Design review of a nanobody against yeast mL61

The surface covered by this nanobody consisted of loops, short helical stretches and the C-terminal tail of the target sequence, and it mixed hydrophobic side chains with polar and charged ones. The target was large ribosomal subunit protein mL61 from Saccharomyces cerevisiae. None of these binders was made or tested, and all structures and binding effects are predictions.

Target sequence: MSKVAQQLKFLNKISATTRLPQILVDPKKYSGLRLTFQTKNHNGHMGARVFWHNYLPTLQFYNPRMKFDVIRIKNEDKQKSVPCKLEILSHEGSVVETIDMRNKMHEDIMKDLLDKIEHVPLPENEIIRVGPQESII

Starting nanobody: QVQLQESGGGLVQPGGSLRLSCAASGFTFSTYAMSWVRQAPGEGREWVSSIGSVFDITYYADSVKGRFTIARDNVKNTLYLLMDSLKSDDTAVYYCARRELRGYYYDSWGQGTQVTVSS

Folding the sequences together gives this model.
Amino acid sequence: MSKVAQQLKFLNKISATTRLPQILVDPKKYSGLRLTFQTKNHNGHMGARVFWHNYLPTLQFYNPRMKFDVIRIKNEDKQKSVPCKLEILSHEGSVVETIDMRNKMHEDIMKDLLDKIEHVPLPENEIIRVGPQESII
Amino acid sequence: QVQLQESGGGLVQPGGSLRLSCAASGFTFSTYAMSWVRQAPGEGREWVSSIGSVFDITYYADSVKGRFTIARDNVKNTLYLLMDSLKSDDTAVYYCARRELRGYYYDSWGQGTQVTVSS
Repeated sequence: MSKVAQQLKFLNKISATTRLPQILVDPKKYSGLRLTFQTKNHNGHMGARVFWHNYLPTLQFYNPRMKFDVIRIKNEDKQKSVPCKLEILSHEGSVVETIDMRNKMHEDIMKDLLDKIEHVPLPENEIIRVGPQESII
Repeated sequence: QVQLQESGGGLVQPGGSLRLSCAASGFTFSTYAMSWVRQAPGEGREWVSSIGSVFDITYYADSVKGRFTIARDNVKNTLYLLMDSLKSDDTAVYYCARRELRGYYYDSWGQGTQVTVSS
């Protein structure tokens, strides 16, 4: 697979094939999301990392006015517990909801987000697919 | 019959501003995502900006972020591109384009309006 074909596949994963985070959020109501979790996967933090890598790019792609902050805490001690949370921020920047990500799969974290954040599904015809002739929207 | 008609192009000095308009008719304007796409001489088409049908969410190419503003007026069925801080690299024909409802391509294009940024 050529480098161009690999780049297009990666872009399409963000824009098109990762369906669950294909939502629109009103930028007049929310300013962003804030993720806080540790750098190591132990103590139930793996789901937060996978959410960050697999879902957050799609959320950011379709909601470009929202700010997506990722705060990582260094914790080498498996006996110490540090925050593992997803915060929904109001338009003014205050925390309006907090989701505990600990010991959850990334899909369950996303479903919890969908239950708490007011959203509309991305219209099917506004899903962006990138190809040689149509590489931008 | 779907029609898209651009206007507002012209000759402007670097640092100047222009407002492009695209009058739409023959379809339910408010239900479509709309885009501006430009083509400089001897180059391919370059996507500039889009506006969605929901929440009027706007998207910009990195080359125009902070300088251009896309807007729509669903009462007047008109798409706008407000262009500030224009550079010579912005010289192009600017096209208004409609995203198809069941696909990922533009199914309607205007005739284009020429923007020339020259000192």

Residues are numbered sequentially along each chain, without an antibody numbering scheme. Each nanobody mutant was built on and compared with the reference, the best design up to that point.

The first mutant had serine in place of Ile57 in CDR2 and asparagine in place of Arg99 in CDR3. Ile57 had rested against target Leu24 and Pro64, and Arg99 had hydrogen-bonded to the backbone of target Asn125. Predicted binding was reduced. The mutant could not be placed reliably, and either shorter side chain may have fallen short of its partners.

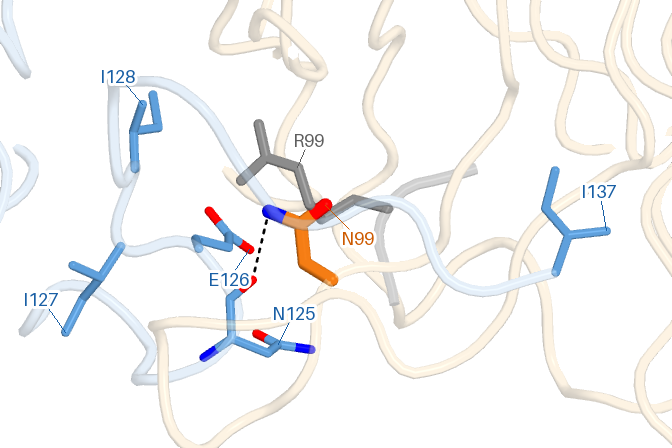
Asparagine (orange) in place of Arg99 (gray), with target Asn125 to Ile128 and Ile137 in blue. These views use one predicted model apiece and draw its polar contacts as dashes; a bond that most other predictions lack is treated as absent in the text.

Tyrosine in place of Arg99 changed only the residue bonded to target Asn125. Computed binding went down. No dependable pose emerged, but a rigid ring probably could not reproduce arginine's flexible reach and hydrogen bonding.

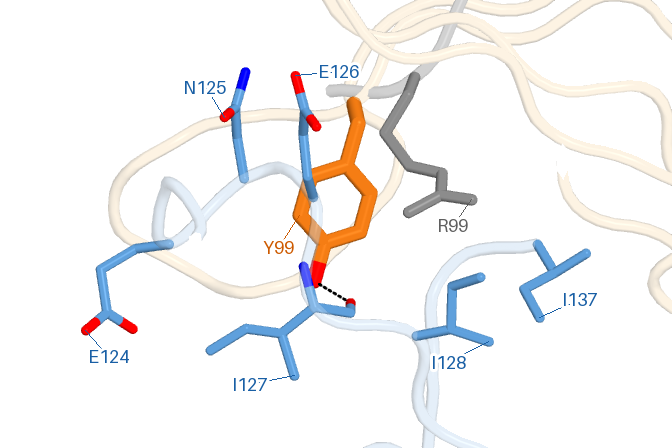
Tyrosine in place of Arg99, with target Glu124 to Ile128 and Ile137.

Next came proline in place of Val54 in CDR2 and aspartate in place of Glu100 in CDR3. Val54 had contacted target Leu24, Val120 and Pro123, while Glu100 had only grazed target Asn125. The pair was predicted to diminish binding. The docking was uncertain; proline may have distorted CDR2, although its effect was not isolated.

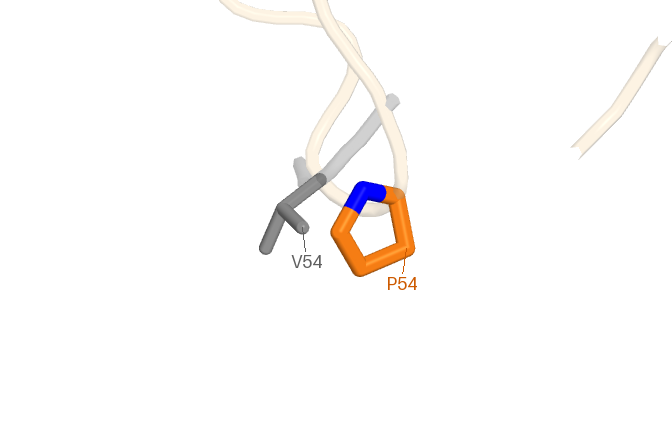
Proline in place of Val54, with the earlier binder overlaid on the new pose.

Isoleucine in place of Val54, at the same hydrophobic patch, was combined with proline in place of Tyr104, a CDR3 residue that had lain against target Ile127 and Arg129. This was expected to reduce affinity. Without a trustworthy pose, the contacts could not show which mutation was responsible.

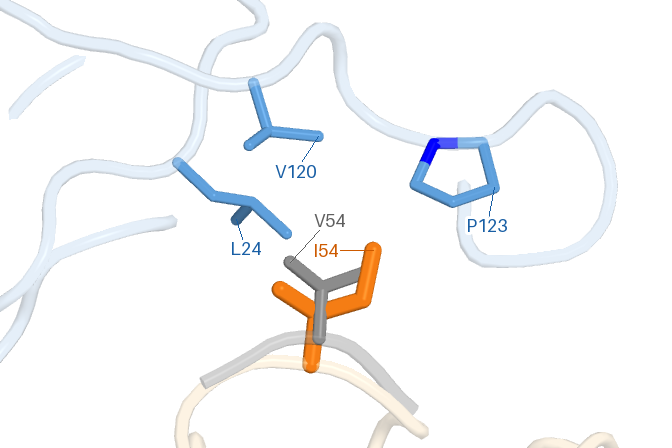
Isoleucine in place of Val54, with target Leu24, Val120 and Pro123.

Lysine in place of Val54 altered just the side chain beside target Leu24, Val120 and Pro123. Predicted binding was reduced, leaving the starting design as the reference. The complex had no well-defined arrangement, and lysine may have failed to replace valine's packing in this setting.

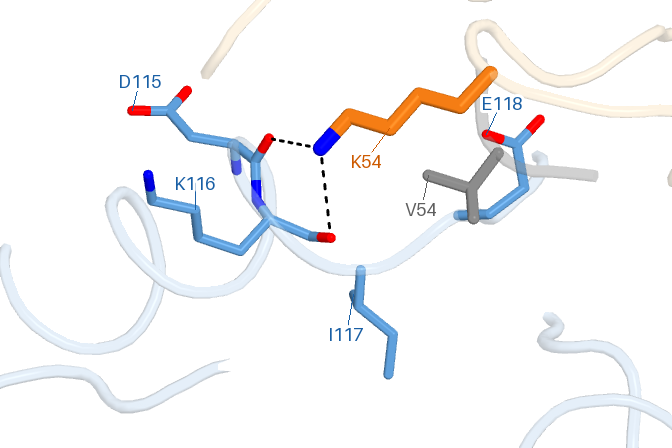
Lysine in place of Val54, with target Asp115 to Glu118 and the earlier binder overlaid on the new pose.

Another mutant carried tyrosine in place of Phe55 in CDR2 and threonine in place of Tyr104. Phe55 had covered target Leu24, Val25, Asp26 and Val120, and Tyr104 had met target Ile127 and Arg129. Computed binding went up, and this mutant became the reference. Tyr55 kept the same partners, while Thr104 touched target Ile128 and Arg129. The smaller residue may have let CDR3 settle differently, but neither mutation could be credited alone.

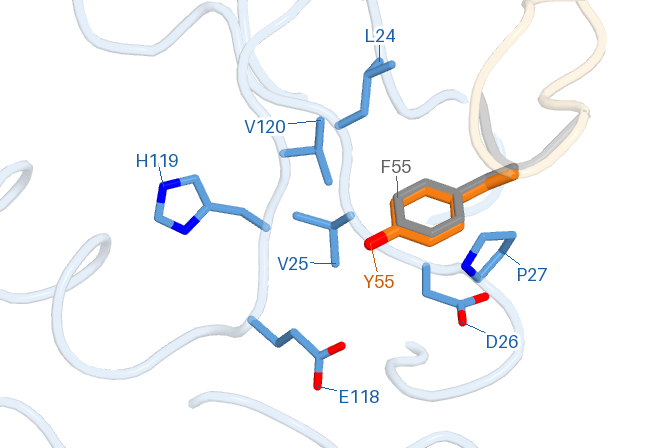
Tyrosine in place of Phe55, with target Leu24 to Pro27 and Glu118 to Val120.

Arginine in place of Leu101 changed a CDR3 residue that had leaned on target Asn125. Computed binding went down sharply. No credible pose remained, perhaps because a long, charged side chain fitted poorly where the compact leucine had sat.

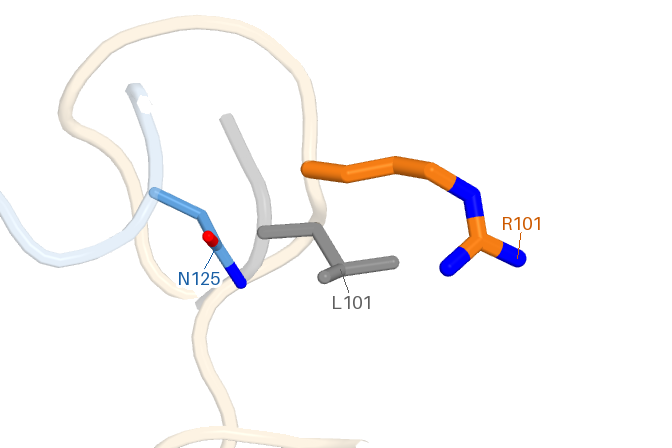
Arginine in place of Leu101, with target Asn125.

Tyrosine in place of Thr104 came with proline in place of Tyr106, also in CDR3. Thr104 had touched target Ile128 and Arg129, and Tyr106 had touched target Ile137. Predicted binding was essentially unchanged, and the reference stayed. Tyr104 lay along target Arg129, Val130 and Gly131. Pro106 and the nanobody's framework residues Val37 and Arg45 met target Ile136, while framework Trp47 hydrogen-bonded to the backbone of target Ile137. These contacts may have offset the loss of the aromatic ring at 106.

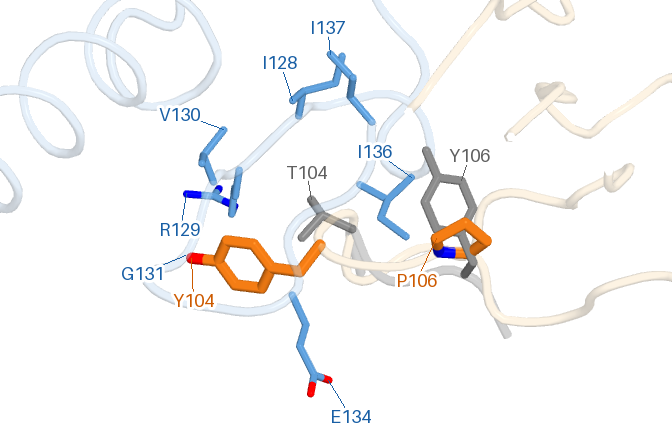
Tyrosine in place of Thr104 and proline in place of Tyr106, with target Ile128 to Gly131, Glu134, Ile136 and Ile137.

Serine in place of Tyr55 was paired with tryptophan in place of Tyr106. Tyr55 had spanned target Leu24 to Asp26 and Val120, and Tyr106 had rested on target Ile137. The pair was predicted to diminish binding greatly. The nanobody's placement became unreliable; serine probably left the hydrophobic patch uncovered, though tryptophan's bulk may also have interfered.

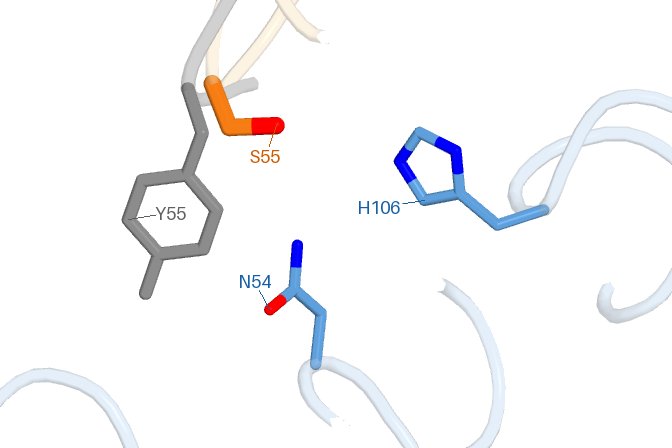
Serine in place of Tyr55, with target Asn54 and His106 and the earlier binder overlaid on the new pose.

Arginine in place of Ser50 changed a CDR2 residue that had made no consistent contact with the target. Predicted binding was improved, and the mutation was carried forward. Arg50 lay against target Ile128 and hydrogen-bonded to the backbone of target Ile137. Nanobody Tyr106 also bonded to that backbone and Val37 reached target Ile136, while Thr104 lost target Ile128. Arginine's length apparently bridged a gap, and its charge may have suited the acidic end of the modelled chain.

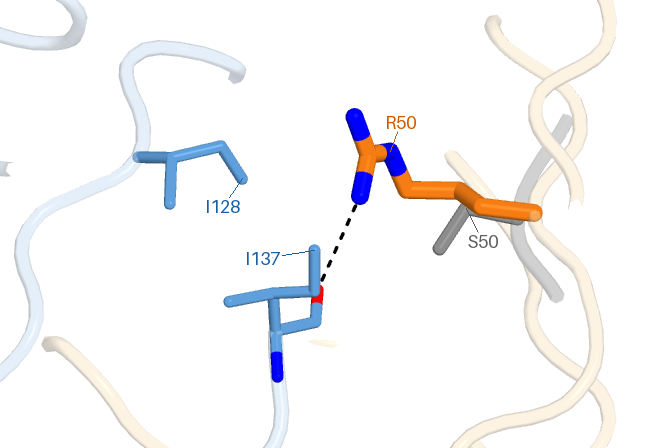
Arginine in place of Ser50, with target Ile128 and Ile137.

Proline in place of Thr104 replaced a residue whose remaining partner was target Arg129. Computed binding held about level, and threonine was retained. Pro104 only brushed target Asn125 and Glu134, suggesting that the former contact had contributed little.

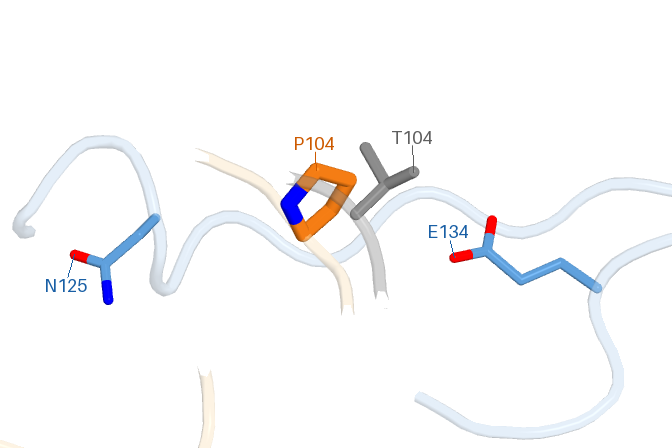
Proline in place of Thr104, with target Asn125 and Glu134 and the earlier binder overlaid on the new pose.

The following mutant had valine in place of Ile57 and phenylalanine in place of Tyr106. Ile57 had contacted target Leu24 and Pro64; Tyr106 had contacted target Ile136 and Ile137 and bonded to the latter's backbone. These mutations were expected to reduce affinity and were dropped. Val57 lost target Leu24, and Phe106 kept its packing without the hydrogen bond. Elsewhere in the nanobody, Tyr59 stopped packing against target Tyr62, Arg50 reached target Glu126, and Ser35 and Tyr55 gained hydrogen bonds to target Ile137 and Arg65, respectively. The missing hydroxyl, the shorter side chain at 57 or both could have outweighed those gains.

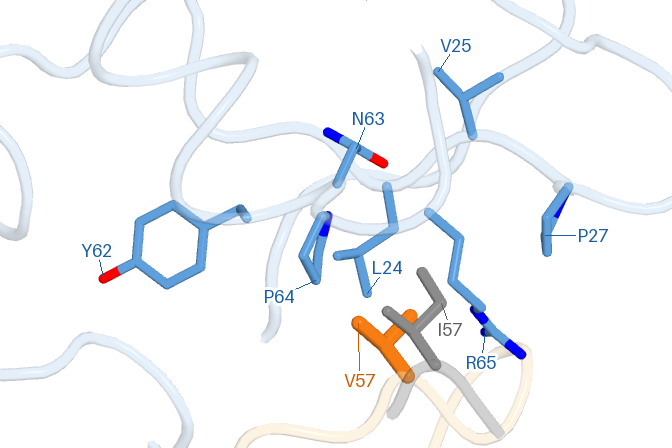
Valine in place of Ile57, with target Leu24, Val25, Pro27 and Tyr62 to Arg65.

Valine in place of Ile57 then appeared with proline in place of Thr104. The isoleucine had met target Leu24 and Pro64, and the threonine target Arg129. Predicted binding was about the same, so the reference stood. Val57 kept only target Pro64, and Pro104 skimmed target Glu134. The backbone of nanobody Tyr55 bonded to target Arg65, while Tyr59 reached target Ile128 but lost target Pro64 and its bond to target Tyr62. Valine's tolerance here pointed to Phe106 as the likelier liability in the preceding mutant.

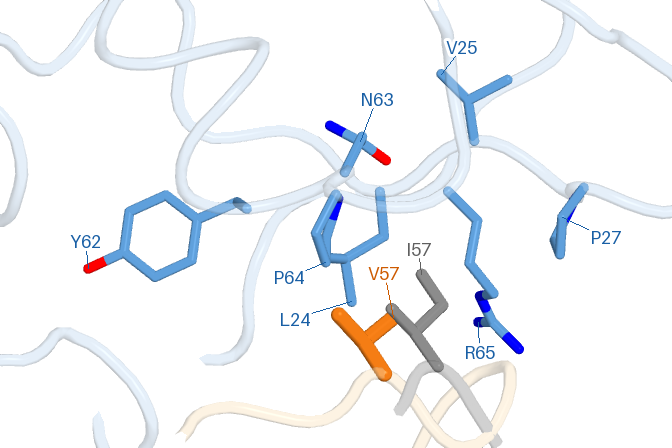
Valine in place of Ile57, shown among target Leu24, Val25, Pro27 and Tyr62 to Arg65.

Glycine in place of Tyr55 accompanied threonine in place of Leu101. The tyrosine had covered target Leu24 to Asp26 and Val120, and the leucine had touched target Asn125. Computed binding went down steeply. No reliable complex formed in the model, as with the earlier removal of the ring at 55, although losing Leu101 could also have mattered.

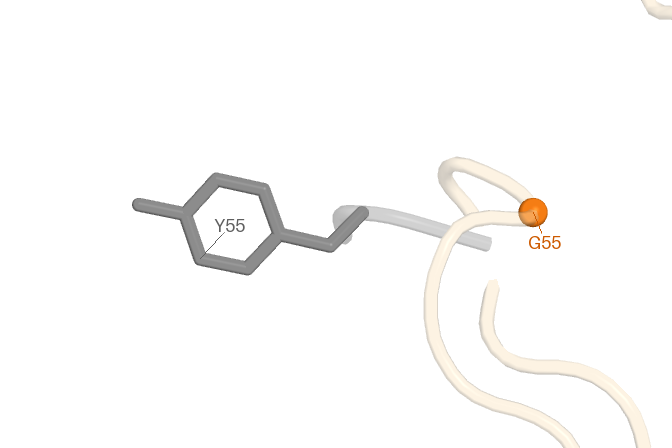
Glycine in place of Tyr55, with the earlier binder overlaid on the new pose.

Lysine in place of Tyr105 changed the CDR3 residue lying against target Glu134. Predicted binding was effectively unchanged, and tyrosine was kept. Lys105 found no lasting partner, despite the glutamate's opposite charge. Nanobody Val37 and Tyr106 lost target Ile136, Val37 and Trp109 gained target Ile137, and Tyr59 traded target Pro64 for Ile128. The contact made by Tyr105 therefore seemed dispensable.

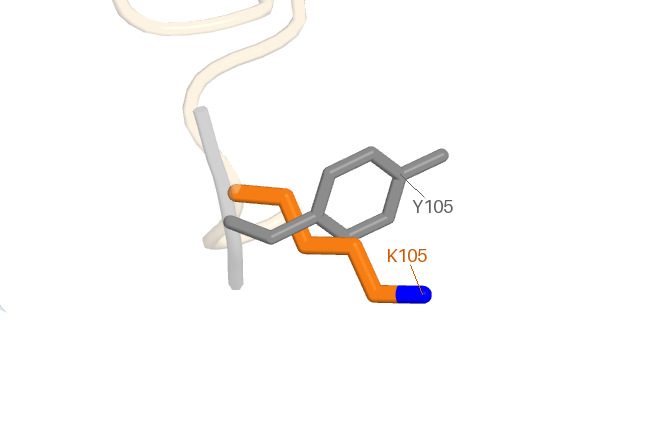
Lysine in place of Tyr105, with the earlier binder overlaid on the new pose.

Arginine in place of Val54 was combined with phenylalanine in place of Tyr55. Both old residues had touched target Leu24 and Val120, and Tyr55 also target Val25 and Asp26. The pair was predicted to boost binding slightly and became the reference. Arg54 kept valine's partners, presumably through its hydrocarbon stem, and Phe55 kept tyrosine's while adding target Pro27. Neither effect was isolated, and the contacts did not explain why arginine was accommodated here when lysine had fared poorly in the starting design.

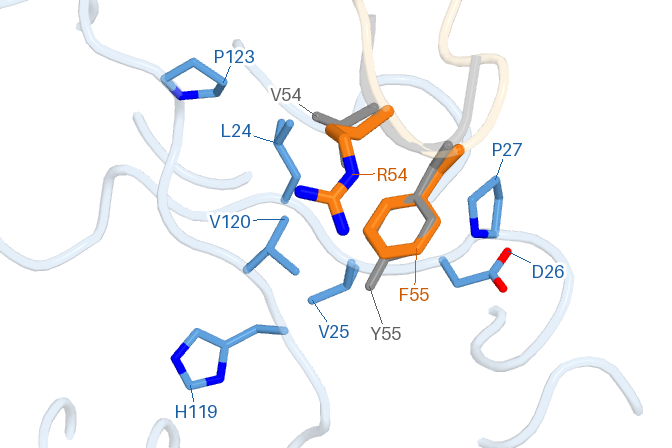
Arginine in place of Val54 and phenylalanine in place of Tyr55, with target Leu24 to Pro27, His119, Val120 and Pro123.

That mutant was the best design overall. It differed from the start by Arg50, Arg54 and Thr104, with position 55 back to phenylalanine. Its predicted binding was greatly improved over the start, although confidence in the modelled interface was only moderate.

Final nanobody: QVQLQESGGGLVQPGGSLRLSCAASGFTFSTYAMSWVRQAPGEGREWVSRIGSRFDITYYADSVKGRFTIARDNVKNTLYLLMDSLKSDDTAVYYCARRELRGTYYDSWGQGTQVTVSS

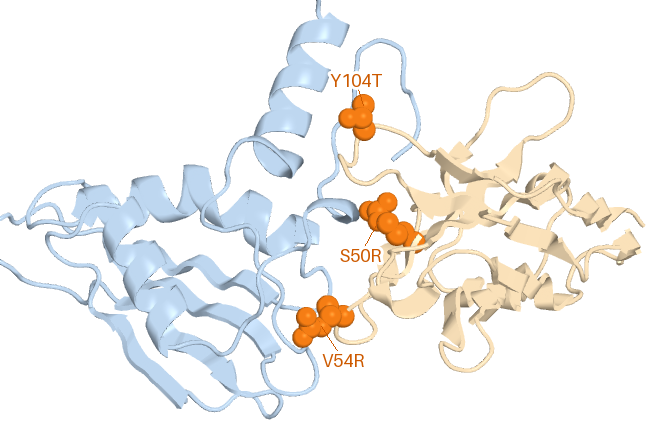
The final complex, with the target in pale blue, the nanobody in pale orange and the side chains that differ from the start as orange spheres.

Overall, the predictions favored a binder that held both the hydrophobic patch around target Leu24, Pro64 and Val120 and the tail ending in target Ile136 and Ile137. At the patch, they favored an aromatic ring at nanobody position 55, accompanied by a branched hydrophobic residue at 57 and Tyr59. At the tail, they favored side chains able to donate hydrogen bonds to the backbone: Arg50, the only improvement isolated by a single mutation, along with Tyr106 and Arg99, which bonded to target Ile137 in the final model. Framework Val37, Arg45 and Trp47 packed around that tail, while nanobody Ala33 and Ser53 engaged target Glu126 and Leu101 met target Asn125.

Nanobody positions 104 and 105 appeared permissive, and 54 gave mixed results. The predictions argued against replacing Arg99 or Leu101 and against lysine at 54. On the weaker evidence of paired mutations, they also disfavored proline or isoleucine at 54, small residues at 55, and phenylalanine or tryptophan at 106.